The starting design is a nanobody directed at an HPr family phosphocarrier protein from Bacillaceae.

Target: MILSQIIVNIPRGLQARNTCRLYVIASSFECNIHIIYKGITCEMDLMDIMNLNVLERDELTLVANGKDEKDAISTLKKFLSEGKFSFNNN

Starting nanobody: QVQLVESGGGLVQAGGSLRLSCAASGRTDDIGAVGWFRQAQGKEREFVATINLFSGKTYYTNSVKGRFTISRDDATNTVYLQMNSLKPEDTAIYYCAAQDDSSIRPLRSPSEAAYWGQGTQVTVSS

Folding the sequences together gives this model.
């Protein structure tokens, strides 16, 4: 199990398209992933994440538990901090 | 937009090998998956292999498992399909396809692709 506190640095925070991207990225991993935001625990569900109304520069905690938890946290942290992906563009 | 260009097709004898390349250009930071599809003469385009660019997981249609390997080179934005132990039934036009990074359905059918290459012919003689 890995917990990571992350400052959201993507334009408009977790709005419609960014929530879809987060969901797609998280779903590509086998581990269990959830979000803690302002004391609320939120599973990886599109509507639940949108209802959190996470804004740009807000802090959240990612929790990953499973065999690919390290790769999941690394990838999701990069997305939430940079807002872009390409062919593993580190 | 994203452009995909396939190369590496050709004529090979049964039991031989080929490596296909799919070079991606343009807004490549918007793609979440890349895959290969093929179309034999008189048939519908069918799924061959896909790679998820987030997790690195790969998926193959059953008829190519153990013979084909999909891989990527992030430095050149290129995805490869290594085709070993080729059979005459592998003869087809091979298409590279890519999926948007916000598409919630996996890239395993032609309808899930947002971008297509022009295709490269693979012919396996007996």
């Amino acid at each position: 199990m890995i917990l990571s506190q992350i400052i959201v640095n993507i334009p408009r925070g977790l709005q419609a398209r960014n929530t879809c991207r987060l969901y797609v990225i998280a779903s590509s991993f086998e581990c269990n992933i959830h979000i803690i935001y302002k004391g609320i625990t939120c599973e990886m569900d599109l509507m639940d994440i949108m209802n959190l109304n996470v804004l740009e520069r807000d802090e959240l905690t990612l929790v990953a538990n499973g065999k690919d938890e390290k790769d999941a946290i690394s990838t999701l942290k990069k997305f939430l901090s940079e807002g872009k992906f390409s062919f593993n563009n580190n | 937009q994203v452009q995909l260009v396939e190369s590496g097709g050709g004529l090979v004898q049964a039991g031989g090998s080929l490596r296909l390349s799919c070079a991606a250009s343009g807004r490549t930071d918007d793609i979440g998956a890349v895959g290969w599809f093929r179309q034999a003469q008189g048939k519908e385009r069918e799924f061959v292999a896909t790679i998820n660019l987030f997790s690195g997981k790969t998926y193959y249609t059953n008829s190519v498992k153990g013979r084909f390997t999909i891989s990527r080179d992030d430095a050149t934005n290129t995805v490869y399909l290594q085709m070993n132990s080729l059979k005459p039934e592998d003869t087809a036009i091979y298409y590279c396809a890519a999926q948007d990074d916000s598409s919630i359905r996996p890239l395993r059918s032609p309808s899930e692709a947002a971008y297509w290459g022009q295709g490269t012919q693979v012919t396996v003689s007996s």

Numbering runs sequentially along each chain, without an antibody scheme. The binder's CDR3 lies against the target helix bearing Arg21 and Val24, while CDR2 meets target Ile25, Ser28, Phe29, Glu30 and Phe85. Residues of CDR1, CDR2 and the framework surround Phe87 in the target's C-terminal tail. All structures and outcomes here are computational predictions, and none has been measured. Each round alters the baseline, the best design so far.

Round 1 combines Asp29 to Leu, Asn52 to Gln and Ser102 to Gln, and ranks lower. Binder Asp29 forms a salt bridge with target Lys84, which leucine cannot keep, while Asn52 and Ser102 only graze the target. The variant has no reliable pose, and the replacements' effects cannot be separated.

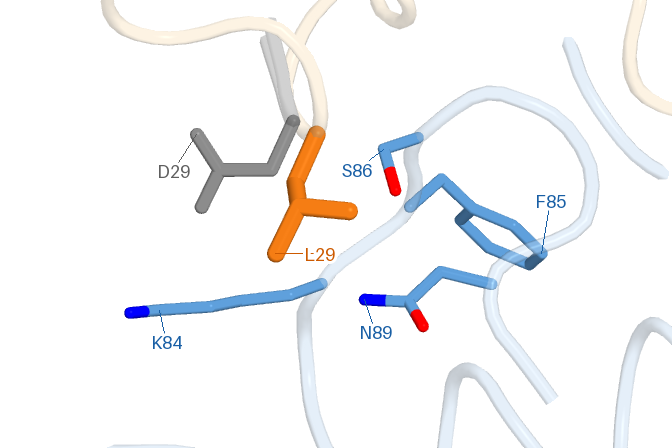
Asp29 to Leu, overlaid on the baseline pose near target Lys84, Phe85, Ser86 and Asn89, with the old side chain gray, the new one orange and target residues blue. Dashes in these pictures mark polar contacts in a single prediction; the discussion ignores those that don't recur across predictions.

In round 2, Asp29 to Lys ranks much lower. No dependable pose emerges, but exchanging an acid for a base beside target Lys84 plausibly turns attraction into repulsion.

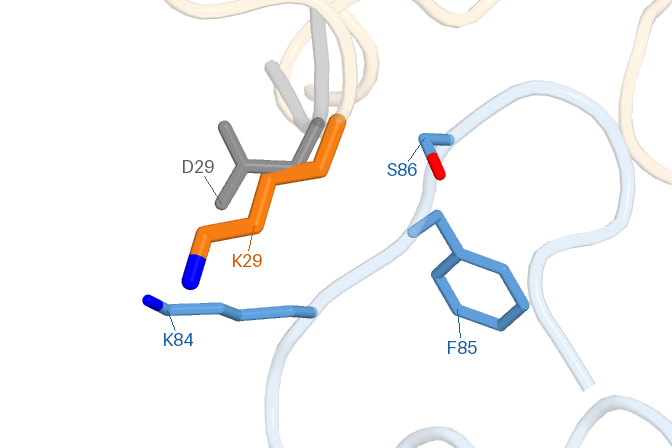
Asp29 to Lys, overlaid on the baseline pose near target Lys84, Phe85 and Ser86.

Round 3, Ile31 to Thr, ranks far below the baseline. Binder Ile31 rests against target Phe87, and the smaller, more polar threonine probably offers that ring a poorer surface. The variant's placement is uncertain.

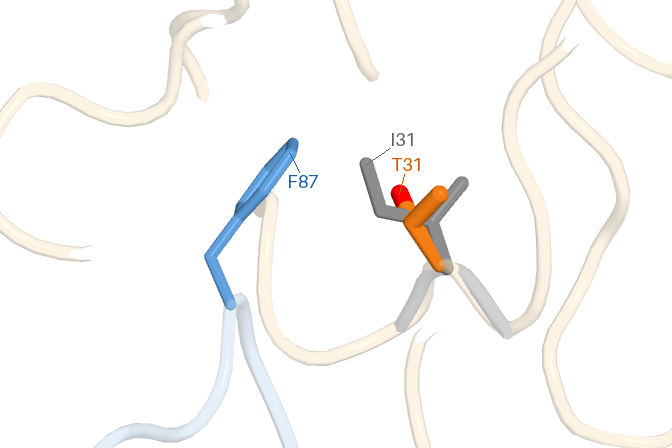
Ile31 to Thr, overlaid on the baseline pose beside target Phe87.

Ser102 to Tyr ranks higher in round 4 and becomes the baseline. Serine only brushes the target helix, whereas tyrosine packs against its Arg17 and Arg21. Aromatic rings lie well against arginine side chains, which may explain the gain in this setting.

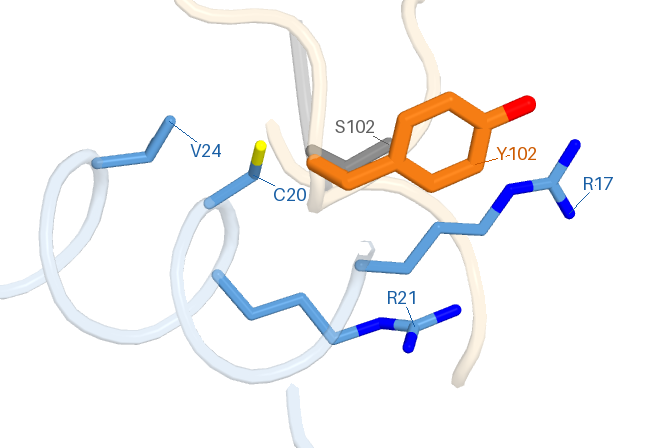
Ser102 to Tyr, with target Arg17, Cys20, Arg21 and Val24.

Round 5 replaces Phe54 with Met and ranks lower. The binder's phenylalanine contacts target Val24, Ile25 and Phe85; methionine keeps the aliphatic partners but trades Phe85 for Arg21. A flexible chain seems a poor substitute for a ring at this junction of helix and tail.

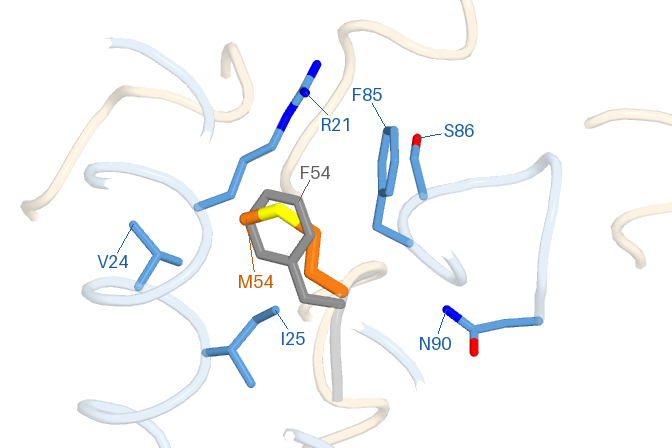
Phe54 to Met, with the old binder overlaid on the new pose, near target Arg21, Val24, Ile25, Phe85, Ser86 and Asn90.

In round 6, Asp101 to Glu ranks lower. Aspartate both packs against and forms a salt bridge with target Arg21. Glutamate pairs with Arg17 as well but loses the packing, so extra charge pairing apparently does not make up for lost close contact.

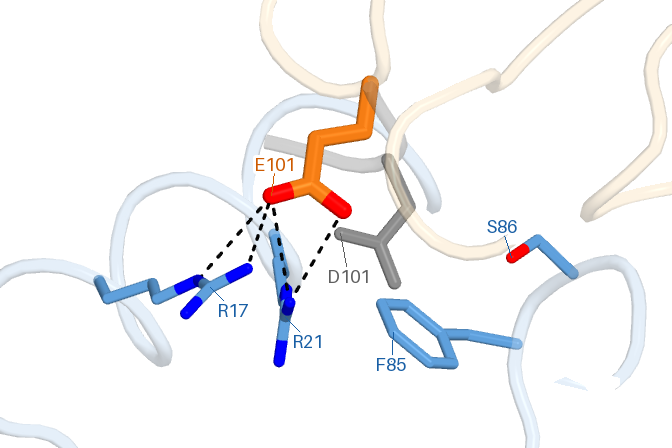
Asp101 to Glu, with target Arg17, Arg21, Phe85 and Ser86.

Round 7 changes Asp101 to Met, which ranks higher and is carried forward. The salt bridge disappears, but methionine lies against target Arg21, Val24 and Phe85. Covering this largely nonpolar patch appears more valuable than pairing with its arginine. The backbone of binder Thr28 also gains a hydrogen bond to target Ser86.

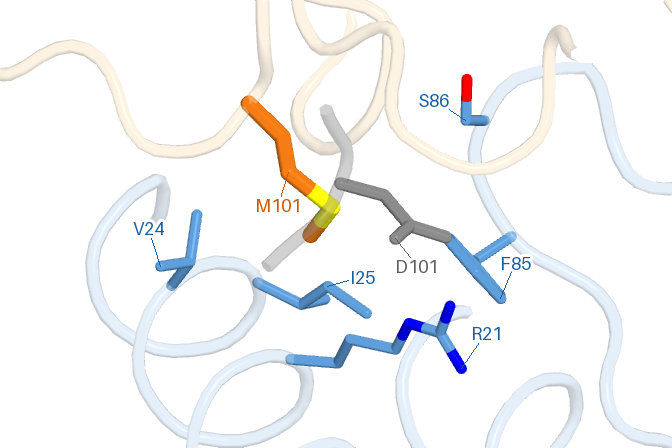
Asp101 to Met, with target Arg21, Val24, Ile25, Phe85 and Ser86.

Together, Ser55 to Thr, Met101 to Glu and Ser111 to Asp rank much lower in round 8. Binder Ser55 sits against target Ser28 and Phe29, while Ser111 has no lasting contact. Returning an acid to the patch under Met101 is a plausible cause, but it is not isolated and the pose is unresolved.

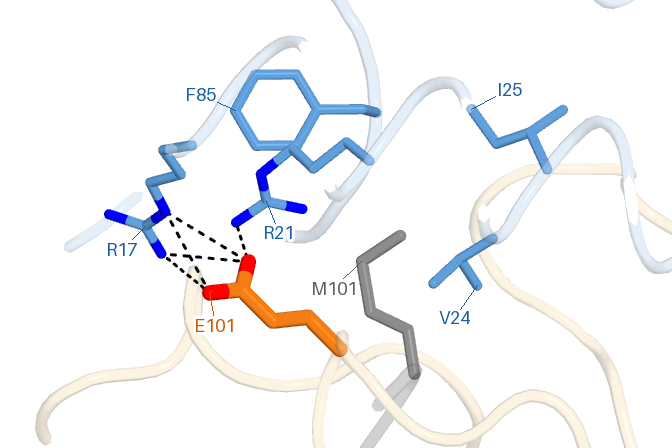
Met101 to Glu, with target Arg17, Arg21, Val24, Ile25 and Phe85.

Round 9 introduces Asp30 to Tyr, Leu53 to Asn and Phe54 to Tyr, and ranks far lower. These replacements remove a salt bridge to target Arg21, put a polar group beside target Phe87, and add a hydroxyl near target Ile25 and Phe85. Any could be costly, and no trustworthy pose is available to distinguish them.

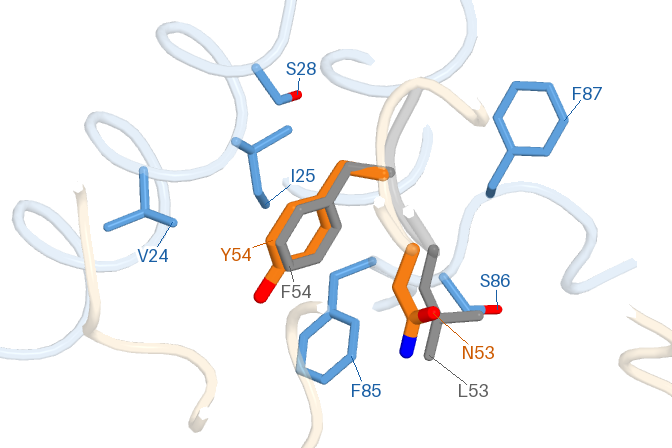
Phe54 to Tyr and Leu53 to Asn, with target Val24, Ile25, Ser28, Phe85, Ser86 and Phe87.

Gly32 to Asn ranks lower in round 10. Glycine makes no steady contact, and asparagine only just reaches target Val24. Meanwhile, binder Val34 and Val79 lose their packing on target Phe87, and Thr28 loses its bond to Ser86, suggesting a disturbed fit around the tail.

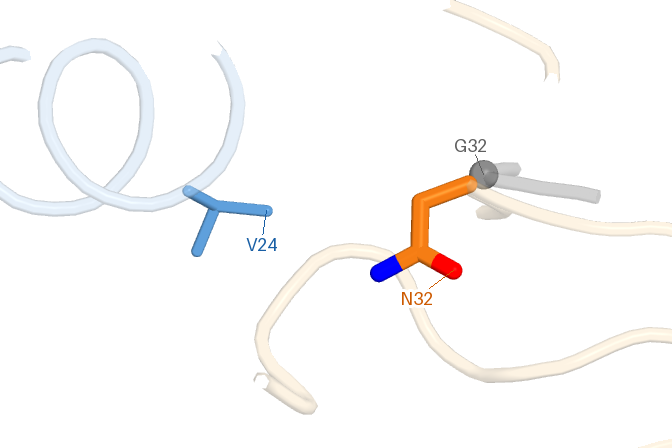
Gly32 to Asn, beside target Val24.

In round 11, Gly32 to Leu ranks much lower. Leucine does pack against target Val24, but the backbones of binder Thr28 and Ile31 both lose their hydrogen bonds to target Ser86. Despite new contacts elsewhere, accommodating the bulk in this baseline may displace CDR1.

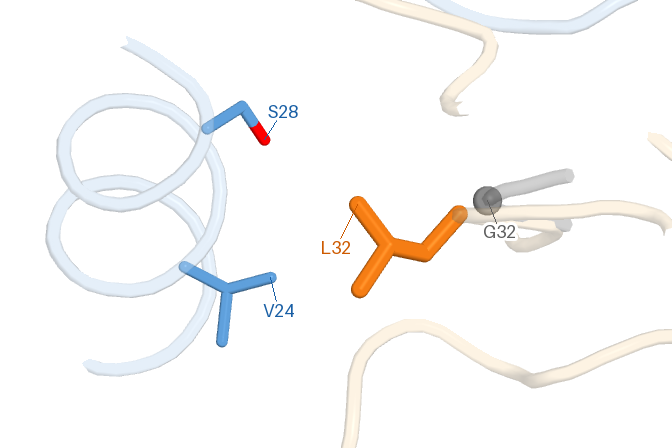
Gly32 to Leu, with target Val24 and Ser28.

Round 12, Phe54 to Leu, ranks far lower. The binder's ring now spans target Ile25, Ser28, Phe85 and Ser86. Leucine yields no credible pose and, like methionine, suggests that hydrophobicity without a broad aromatic face is insufficient here.

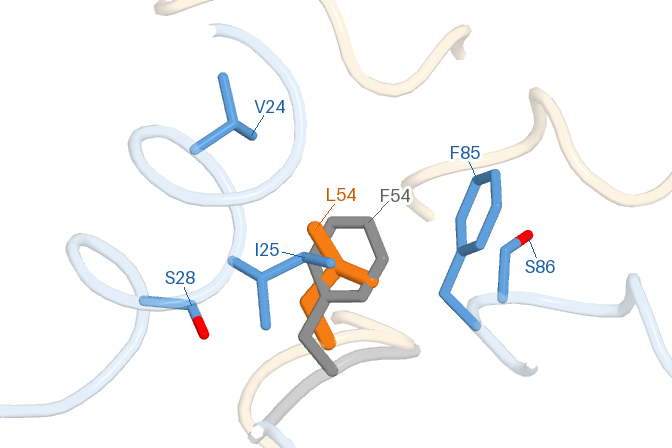
Phe54 to Leu, overlaid on the baseline pose near target Val24, Ile25, Ser28, Phe85 and Ser86.

Replacing Ser55 with Leu in round 13 ranks much lower. The binder's serine fits against target Ser28 and Phe29, where a larger side chain may lack room. This agrees with the variant carrying Thr55, although neither is placed with confidence.

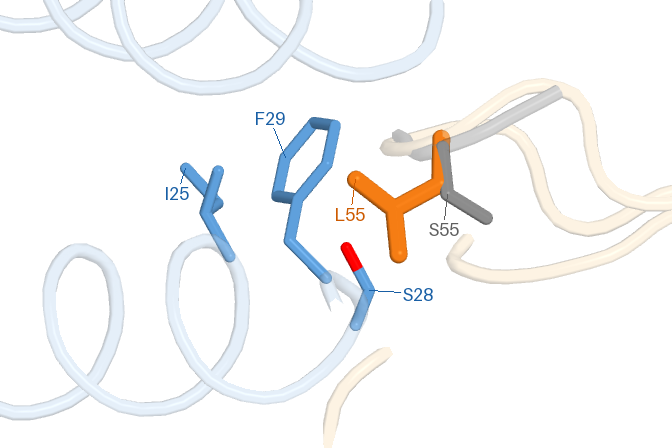
Ser55 to Leu, overlaid on the baseline pose near target Ile25, Ser28 and Phe29.

Round 14 makes Ile31 to Ala and ranks far lower, with no settled pose. In this baseline, Ile31 bonds to target Ser86 through its backbone, which alanine could also do, so that contact does not explain the drop. Taken with the threonine result, it suggests that isoleucine's bulk supports the shape of CDR1.

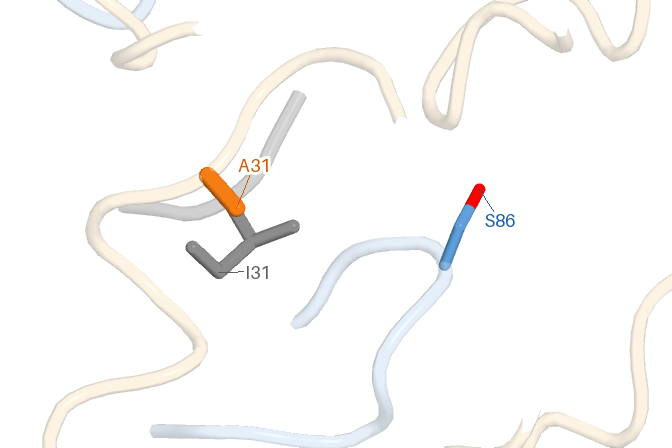
Ile31 to Ala, beside target Ser86.

In round 15, Tyr102 to Asn ranks lower. Tyrosine here packs against target Cys20, whereas asparagine only skims Val24. Binder Ile104 gains contact with target Ser27, apparently too little to offset the ring's loss in this baseline.

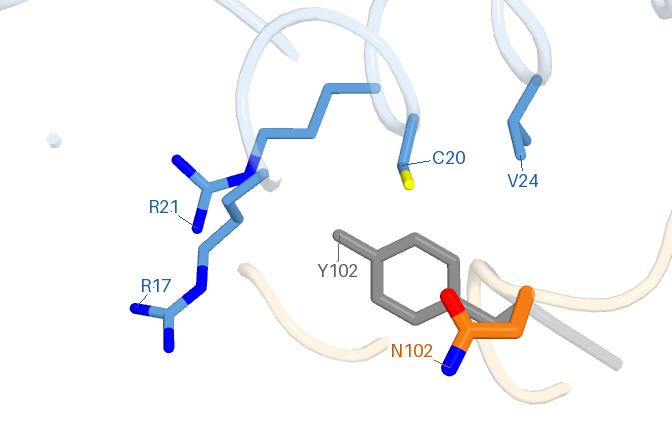
Tyr102 to Asn, with target Arg17, Cys20, Arg21 and Val24.

Round 16 combines Gly32 to Asn, Tyr102 to Ser and Arg108 to Lys, ranks much higher, and becomes the baseline. Binder Asn32 packs against target Val24, while Ser102 and Lys108 make no persistent contact. Binder Thr28 gives up its bond to target Ser86 but bonds to Asn88 and Asn89, and Asp29 also bonds to Asn89. Because Asn32 ranks lower alongside Tyr102, removing the ring may let it settle against the helix. That remains an inference, and no single replacement can be credited.

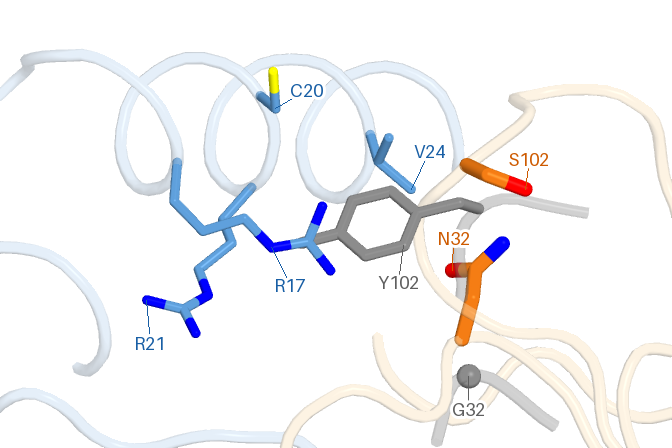
Tyr102 to Ser and Gly32 to Asn, with target Arg17, Cys20, Arg21 and Val24.

This design is the best overall, ranking far above the start with a confidently predicted interface. It carries Asn32, Met101 and Lys108, with position 102 restored to serine.

Final nanobody: QVQLVESGGGLVQAGGSLRLSCAASGRTDDINAVGWFRQAQGKEREFVATINLFSGKTYYTNSVKGRFTISRDDATNTVYLQMNSLKPEDTAIYYCAAQDMSSIRPLKSPSEAAYWGQGTQVTVSS

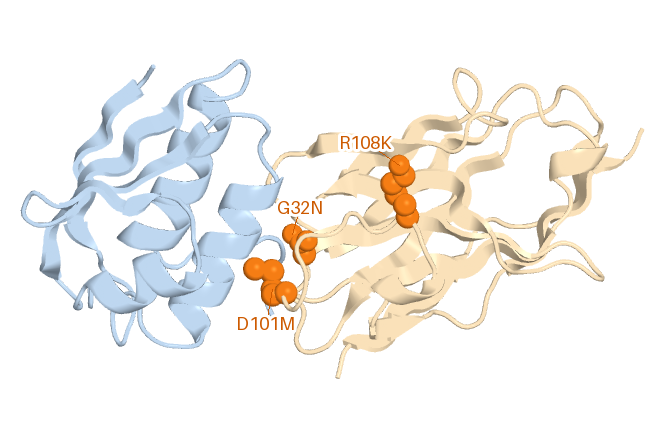
The final complex, with the target pale blue, the binder pale orange and side chains that differ from the start as orange spheres.

The predictions favor a binder that covers the nonpolar face of the target helix while holding the tail. On the helix, they favor methionine at binder position 101, against target Arg21, Val24 and Ile25, with binder Ile104 alongside. Binder position 54 is best served by phenylalanine, spanning target Ile25 and Phe85, and position 55 by a small serine beside target Ser28 and Phe29.

At the tail, the favored design surrounds target Phe87 with binder Ala24, Thr28, Val34, Leu53 and Asn77, keeps isoleucine at 31, and hydrogen-bonds to the target through CDR1. Binder Asp29 engages target Asn89, while salt bridges join binder Asp30 to target Arg17 and Arg21, and binder Lys57 to target Glu30.

The predictions disfavor lysine at binder position 29, smaller residues at 31, leucine at 32 or 55, nonaromatic residues at 54 and acids at 101. Positions 32 and 102 are best judged together, since Asn32 is favored only in the company of Ser102 and Lys108.